# Editing an antibody Fv against a Hahella thioredoxin-family protein

The target was a Hahella protein of the thiol-disulfide isomerase and thioredoxin group, or possibly one domain of it. Its site combined an acidic helical face with a neighbouring aromatic loop and the start of another helix.

Target sequence: MRTFKLYGTLGCHLCDLAEEVINDVLEANPDALNFITLAKVDISDSDDLMTAYAERIPVLACAETQAELAWPFDHQAFVNFLNQNLR

Starting Fv: VH: QVQLQQSGAELVRPGTSVKMSCKAAGYSSTKHYIGWIKQRPGHGLEWIGDIDPEDGEINYNEKFKVKATLTADTSSVTAYMQLSSLTSEDSAIYYCTRTYKNNFQYWGQGTLVTVSA VL: DIVMTQSPSSLAMSVGQKVTLSCKSSQSLYDSRRFRRNLAWYQQKPGQSPKMLVYFAFLLFSGVPDRFIGSGSGTDFTLTISSVQAEDLADYFCQQSLQLPLTFGAGTKLELK

The two are predicted to dock like this:
């Protein structure tokens, strides 16, 4: 089970768009949720997260591999990111 | 898994109305609309409209706005379509669909409507 | 209304061959804000309801074999079947999901030789 975190904050329009891309892909393949966990992380909850991400959100990260995918990304970029981090 | 069960075939006379149903069953955690599609031989597939069975939001194809009336019963998660003032042009198979962002992901088995004098 | 034009109208193929079906829209289906390519493909076998194959141009829907490959952007889209199987005999429809009213192509009929 791989853990993916979408770093963002409330009121972030680009974060909403990134979430839509992710949801579109997962709606097509709901079985992926048997192999991944997706969590939204509000960076405003942590000074460390604000320092790391405040000027870069939205960012998708795989907790196990440390890989990151920064906005902008489309459906194909997200699919490629999942595949690269499920191995 | 999502399943859509439609009401049975209808044989009706011109000038009358018919009301058909579409009941959604199965697991679903995201917002979806119930859409309606007309299929006639030689005329392909035509989108009639859709309805959100949770809050009653409706969209119509202007071509069908007078012909079709969409309703829903949120307690039973059932959508309905009524066709009025029936003519031979209304003879078709009518499908309901569960729609994600205007994509028809799941389809019912269809309701055949035959308008005959 | 967005007009969807499919070609060819019918096609006969042998098992194992590669098939490419074309769909063209009268205006762009690309939503650059959401990075969506608003085109879906459906399969309908005789006597059955349509079944979704692909949406947003390339996302393969659950349960659909990976020999089905959607591609394209803007106004020109294709559905490719990399190695046709006997069970792929059907009508294939494209549909734009960009704006109301939602519209379909007239279909391509795929037959075995």
């Amino acid at each position: 089970m791989r853990t993916f975190k979408l770093y963002g904050t409330l009121g972030c329009h680009l974060c909403d768009l990134a979430e839509e891309v992710i949801n579109d892909v997962l709606e097509a393949n709901p079985d992926a949720l048997n192999f991944i966990t997706l969590a939204k992380v509000d960076i405003s909850d942590s000074d460390d997260l604000m320092t790391a991400y405040a000027e870069r959100i939205p960012v998708l990260a795989c907790a196990e591999t440390q890989a990151e995918l920064a906005w902008p990304f489309d459906h194909q970029a997200f699919v490629n990111f999942l595949n690269q981090n499920l191995r | 898994q999502v399943q859509l069960q439609q009401s049975g075939a209808e044989l009706v006379r011109p000038g009358t109305s018919v009301k058909m149903s579409c009941k959604a069953a199965g697991y679903s955690s995201t917002k979806h609309y119930i859409g309606w599609i007309k299929q006639r031989p030689g005329h392909g597939l035509e989108w009639i409209g859709d309805i959100d069975p949770e809050d009653g939001e409706i969209n119509y194809n202007e071509k069908f706005k007078v012909k079709a009336t969409l309703t829903a019963d949120t307690s039973s998660v059932t959508a309905y379509m009524q066709l009025s003032s029936l003519t031979s042009e209304d003879s078709a198979i009518y499908y309901c669909t569960r729609t994600y962002k205007n994509n028809f992901q799941y389809w019912g088995q269809g309701t055949l409507v035959t308008v005959s004098a | 209304d967005i007009v969807m034009t499919q070609s060819p109208s019918s096609l006969a193929m042998s098992v194992g061959q590669k098939v490419t079906l074309s769909c063209k829209s009268s205006q762009s289906l690309y939503d650059s804000r959401r990075f969506r390519r608003n085109l879906a493909w459906y399969q309908q076998k005789p006597g059955q309801s349509p079944k979704m194959l692909v949406y947003f141009a390339f996302l393969l829907f659950s349960g659909v074999p990976d020999r089905f490959i959607g591609s394209g952007s803007g106004t020109d889209f294709t559905l490719t079947i990399s190695s046709v199987q006997a069970e792929d005999l059907a009508d294939y429809f494209c549909q734009q999901s960009l704006q109301l009213p939602l519209t379909f192509g007239a279909g391509t009929k795929l037959e075995l030789k």

Numbering runs sequentially along each chain, rather than by an antibody scheme. All structures and binding outcomes were predicted, and none was measured.

At the start, the heavy chain engaged target D24 and E27. Light-chain CDR-L1 paired arginines with target E20, D24 and D74, while CDR-L2 covered the surface around target V25, A28 and H75.

## Heavy-chain T to H at position 30 and Y to K at position 100

For this candidate, predicted binding fell far below that of the starting design, which was retained. Heavy-chain T30 had hydrogen-bonded to target E27, while heavy-chain Y100 had bonded to target D24 and rested against both acids. No reliable pose emerged, and neither edit could be singled out.

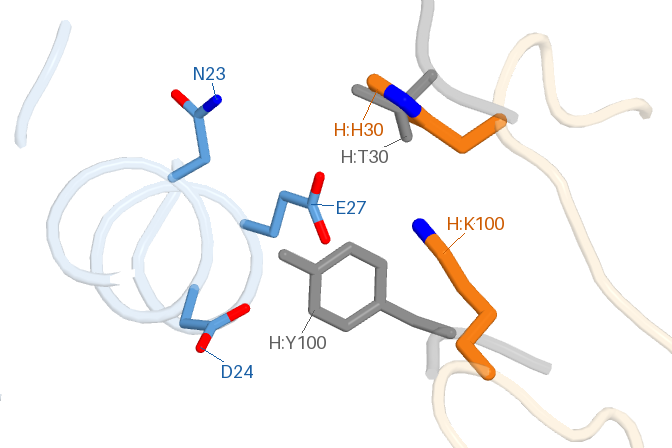
Heavy-chain T to H at position 30 and Y to K at position 100 near target N23, D24 and E27, with old side chains gray, new ones orange and target residues blue. These views use one predicted model apiece and draw its polar contacts as dashes; the discussion ignores those that don't recur across predictions.

## Heavy-chain H to Y at position 32 and light-chain F to L at position 35

These edits were a predicted improvement and were carried forward. Light-chain L35 kept the phenylalanine's contacts with target W71, P72 and D74 and added F73, perhaps fitting the loop more closely. Heavy-chain positions 30 and 32 lost their hydrogen bonds to target E27. Each edit's share was unresolved.

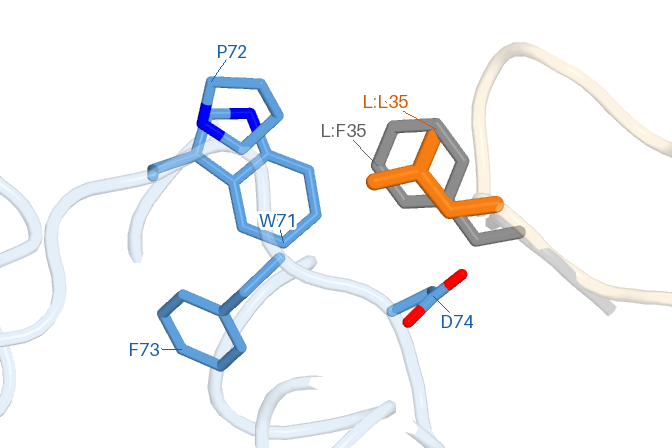
Light-chain F to L at position 35, beside target W71, P72, F73 and D74.

## Heavy-chain Y to D at position 33 and light-chain R to I at position 33

With both edits in place, modelled binding was stronger than for the best design so far, and both were kept. Light-chain I33 settled against target L17, a nonpolar partner that the arginine had only grazed. Heavy-chain position 33 made no stable contact in either form, although an indirect contribution remained possible.

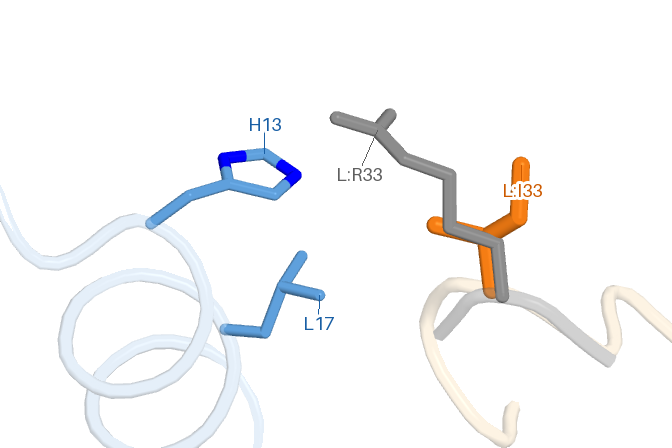
Light-chain R to I at position 33, beside target H13 and L17.

## Light-chain L to S at position 35, F to H at position 56 and L to N at position 60

The complex was predicted to be far looser than with the best design so far. Light-chain L35 had covered the target's aromatic loop, light-chain F56 had met target D24 and H75, and light-chain L60 had skimmed target A28. Lost nonpolar packing was a plausible cause, but the candidate could not be placed reliably.

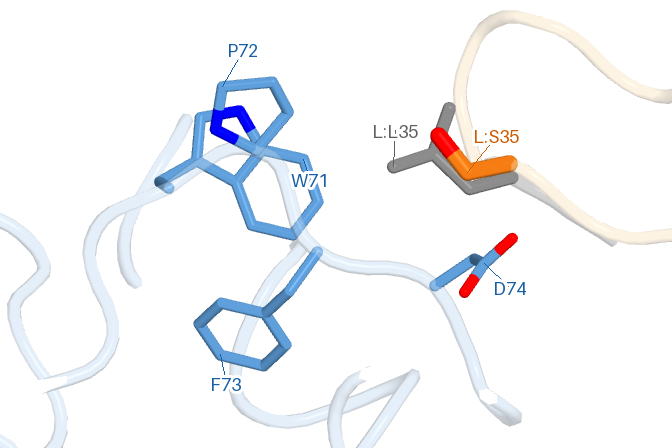
Light-chain L to S at position 35, overlaid on the earlier design's pose beside target W71 through D74.

## Light-chain R to Q at position 34

For the glutamine candidate, predicted binding strength shrank. Light-chain R34 had formed a salt bridge with target E20, whereas glutamine only brushed target L17 and V21. Light-chain R36 also lost its bridge to that acid. New bridges from heavy-chain K101 to target E20 and D24 apparently did not compensate.

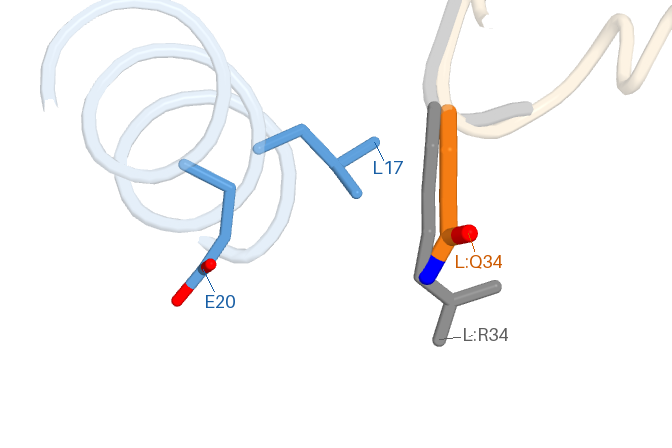
Light-chain R to Q at position 34, near target L17 and E20.

## Light-chain F to Y at position 56 and S to N at position 62

The pair was a predicted impairment. Light-chain Y56 still lay against target D24 and H75, and light-chain N62 kept the backbone hydrogen bond to target A28 while reaching P30. These contacts did not explain the decline.

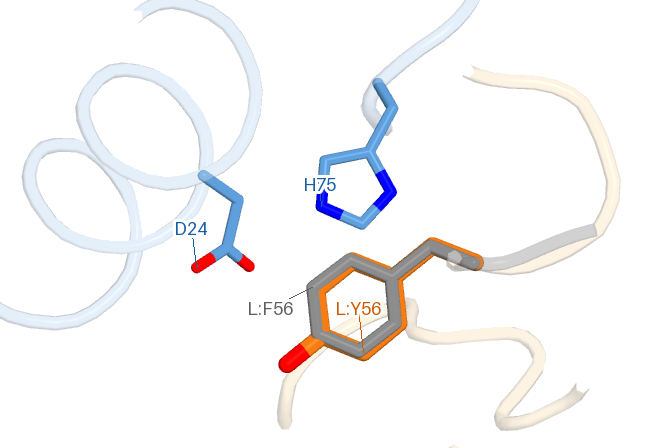
Light-chain F to Y at position 56, beside target D24 and H75.

## Light-chain Y to V at position 55

With valine at this framework position, computed binding was stronger, and the edit was carried forward. The tyrosine had hydrogen-bonded to the backbone of target D24 and A28, whereas valine scarcely reached A28. Heavy-chain K101 regained a salt bridge to target D24. Removing bulk may have eased the fit, since that bridge had also appeared in poorer candidates.

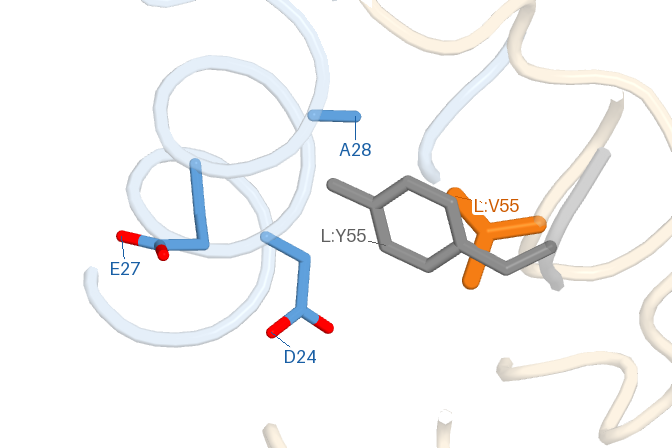
Light-chain Y to V at position 55, near target D24, E27 and A28.

## Heavy-chain F to L at position 104

The modelled complex was about as tight as with the best design so far, and the edit was not adopted. Neither side chain contacted the target consistently. Heavy-chain R98 and Q105 released target E27 while heavy-chain T30 met it, with no evident net cost.

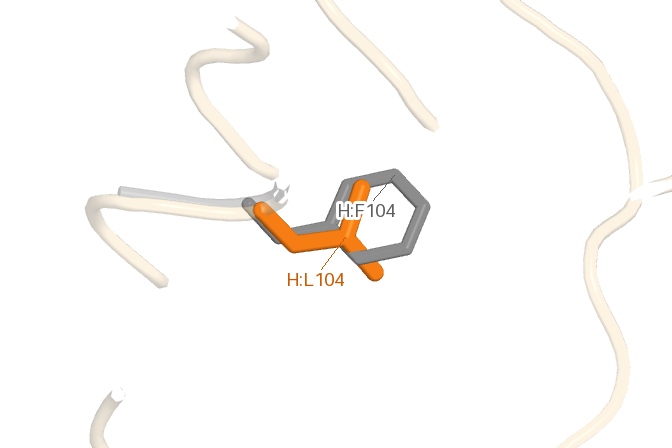
Heavy-chain F to L at position 104, with no target residue close enough to draw.

## Light-chain L to V at position 35 and L to Q at position 59

For this candidate, expected binding strength dropped sharply. Light-chain V35 no longer reached target P72, and light-chain Q59 kept target V25 and A28 but lost H75. Shorter reach at the loop, a polar amide on a nonpolar patch, or both could have been responsible.

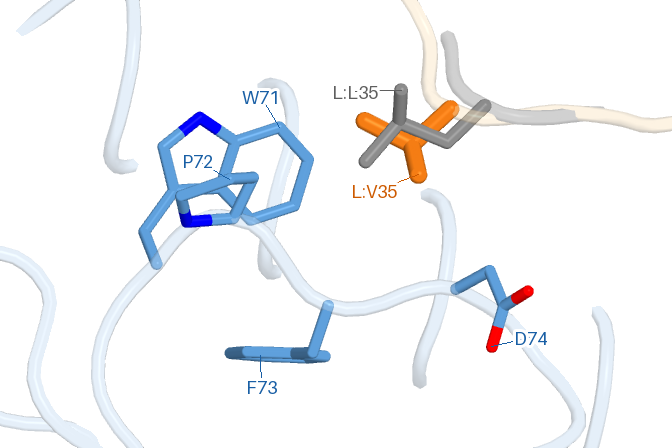
Light-chain L to V at position 35, beside target W71 through D74.

## Light-chain L to F at position 59

Phenylalanine here was a large predicted impairment. The leucine had nestled among target V25, A28 and H75, but the ring met only V79, suggesting that it was too bulky for the same seat.

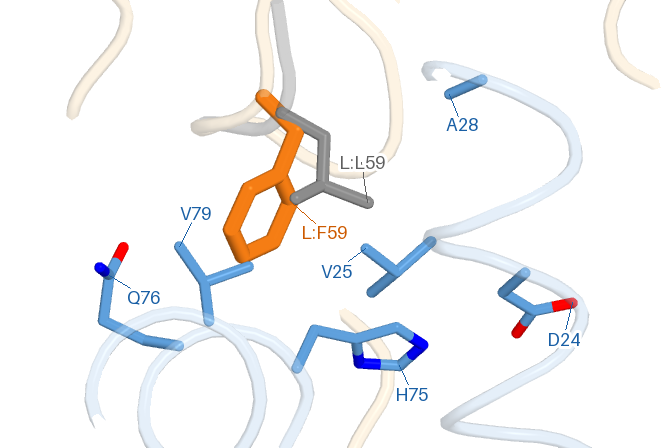
Light-chain L to F at position 59, near target V25, A28, H75 and V79.

## Light-chain F to L at position 56 and L to F at position 59

With this exchange in place, predicted binding was weaker than for the best design so far. Light-chain L56 kept target H75 but lost D24, while light-chain F59 met target V25, A28, N29 and V79 but not H75. The smaller neighbour may have made room for the ring, softening the penalty seen with it alone.

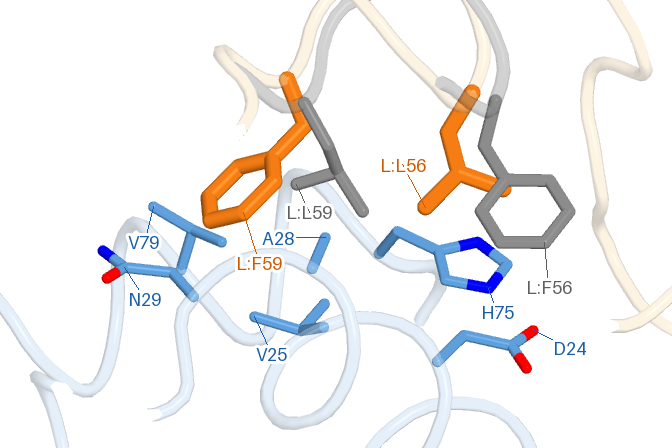
Light-chain F to L at position 56 and L to F at position 59, near target D24, V25, A28 and H75.

## Heavy-chain Y to F at position 100, with light-chain L to I at position 59 and F to Y at position 61

The complex bearing these edits was predicted to be looser. Lacking the hydroxyl, heavy-chain F100 lost the hydrogen bond to target D24 but kept its packing. Light-chain I59 lost target A28, which light-chain Y61 still touched. Either loss could have contributed.

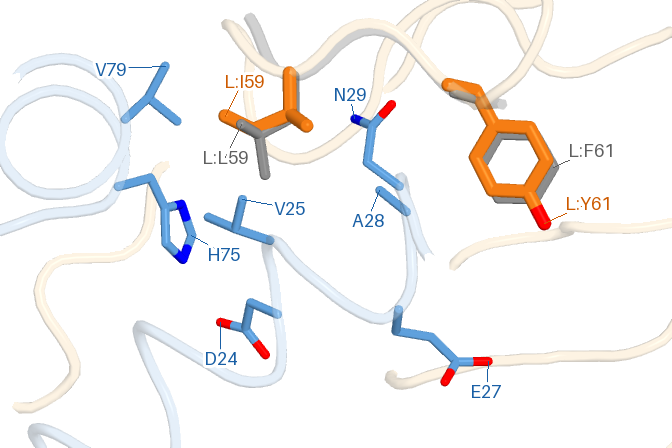
Light-chain L to I at position 59 and F to Y at position 61, near target V25, A28 and H75.

## Heavy-chain R to Y at position 98 and light-chain L to S at position 35

For this candidate, computed binding strength shrank greatly. Heavy-chain Y98 offered target E27 a hydrogen bond in place of a salt bridge. Light-chain S35 gained a backbone hydrogen bond with target H75 but gave up W71, P72 and F73. Lost charge pairing and lost loop coverage were both plausible causes.

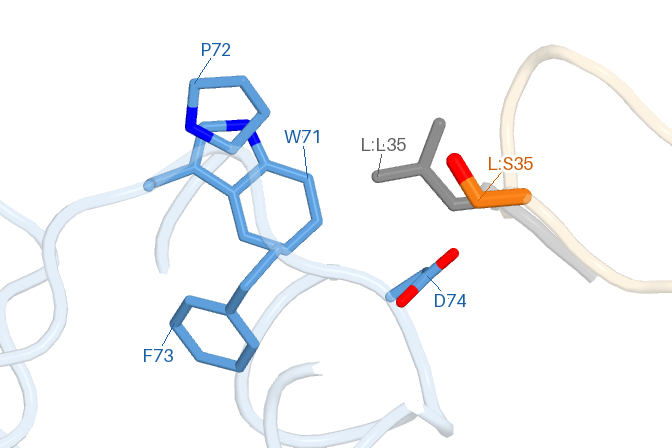
Light-chain L to S at position 35, beside target W71 through D74.

## Light-chain F to Y at position 58

Tyrosine here was a predicted wash and was not kept. The ring stayed against target H75 and Q76 and added a hydrogen bond to the Q76 backbone, which may merely have replaced one to water.

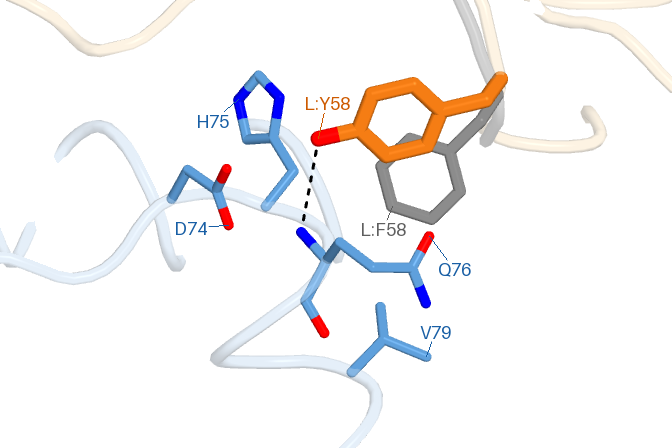
Light-chain F to Y at position 58, beside target H75 and Q76.

## Light-chain L to Q at position 35

With glutamine in place, modelled binding was about the same as for the best design so far, so leucine stayed. Both covered target W71, P72, F73 and D74, suggesting that size and reach mattered more here than strictly nonpolar character.

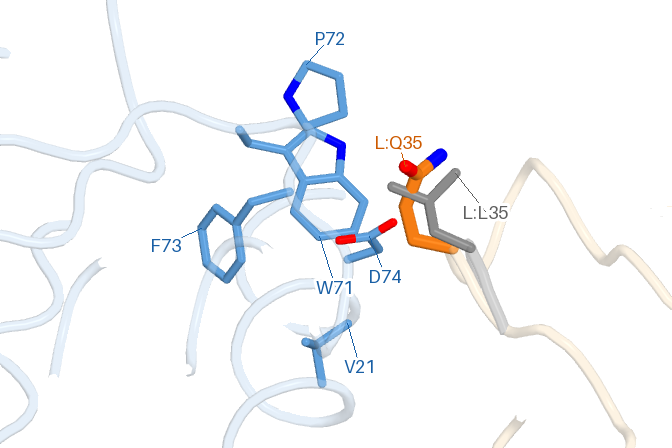
Light-chain L to Q at position 35, near target V21 and W71 through D74.

## Light-chain L to G at position 35, V to Y at position 55 and L to M at position 59

The complex was expected to be far looser, and no dependable pose was obtained. The edits removed the side chain covering the target's aromatic loop, restored the less favorable framework tyrosine and replaced the leucine seated on target V25, A28 and H75. Their effects could not be separated.

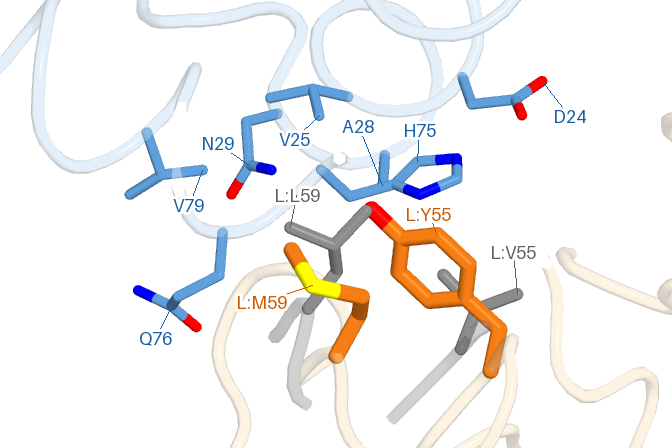
Light-chain V to Y at position 55 and L to M at position 59, near target D24, V25, A28 and H75.

## Light-chain L to R at position 35, L to M at position 59 and F to Q at position 61

For this candidate, predicted binding strength fell steeply. Light-chain R35 lost target P72 and F73, and light-chain M59 lost target H75. Light-chain Q61 hardly reached target A28, whose backbone bond to light-chain S62 also disappeared. Poorer packing across both light-chain loops probably outweighed new contacts with target E20.

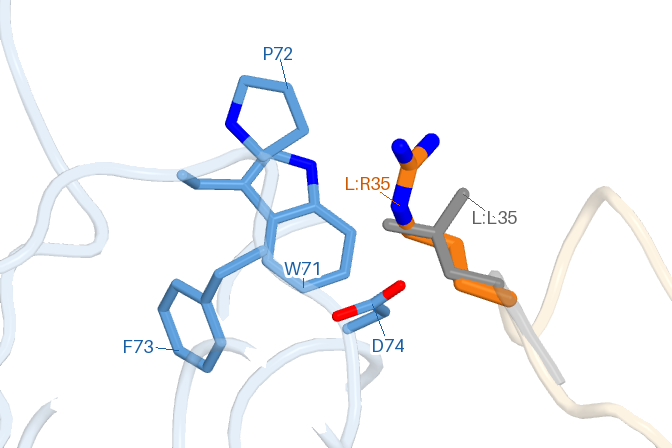
Light-chain L to R at position 35, beside target W71 through D74.

## Heavy-chain S to F at position 29 and T to D at position 99, with light-chain F to L at position 58

Together these edits were a predicted improvement and were kept. Neither heavy-chain position contacted the target steadily before or after, and light-chain L58 left target H75 and only grazed Q76. Light-chain R37 regained a salt bridge to target D74, but the contacts did not clearly explain the gain.

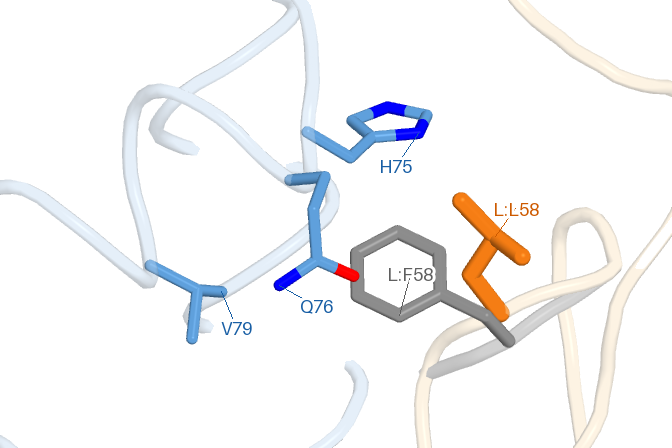
Light-chain F to L at position 58, near target H75, Q76 and V79.

## The resulting design and what the predictions favored

That candidate was the best overall, with a confidently modelled interface and far stronger predicted binding than the start. It carried heavy-chain F29, Y32, D33 and D99 and light-chain I33, L35, V55 and L58.

Final Fv: VH: QVQLQQSGAELVRPGTSVKMSCKAAGYSFTKYDIGWIKQRPGHGLEWIGDIDPEDGEINYNEKFKVKATLTADTSSVTAYMQLSSLTSEDSAIYYCTRDYKNNFQYWGQGTLVTVSA VL: DIVMTQSPSSLAMSVGQKVTLSCKSSQSLYDSIRLRRNLAWYQQKPGQSPKMLVVFALLLFSGVPDRFIGSGSGTDFTLTISSVQAEDLADYFCQQSLQLPLTFGAGTKLELK

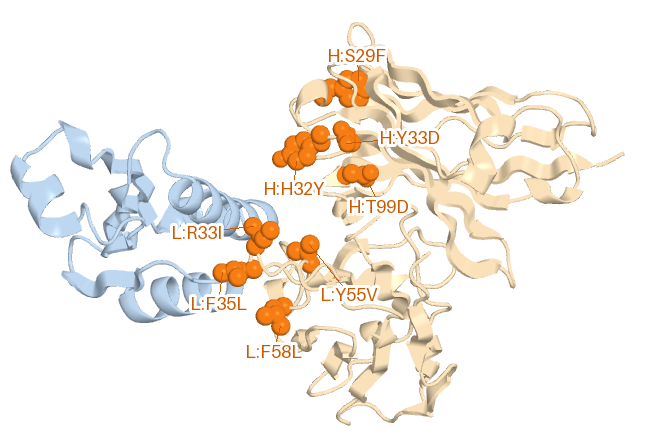
The whole final complex, with the target pale blue, the binder pale orange and side chains that differ from the start as orange spheres.

The predictions favored positive charges opposite the target's acids: light-chain R34 and R36 at target E20, light-chain R36 and heavy-chain K101 at target D24, heavy-chain R98 at target E27, and light-chain R37 at target D74. Heavy-chain Y32, Y100 and Q105 added hydrogen bonds to the acidic helix.

Alongside these charges, they favored well-sized packing residues. In the light chain, that meant leucine or glutamine at position 35 for the target's aromatic loop, leucine at 59 for target V25, A28 and H75, phenylalanines at 56 and 61, and valine rather than tyrosine at 55. They disfavored neutralizing light-chain R34 or placing a bulky ring at light-chain 59, and combinations that shortened light-chain 35 below leucine all fared poorly.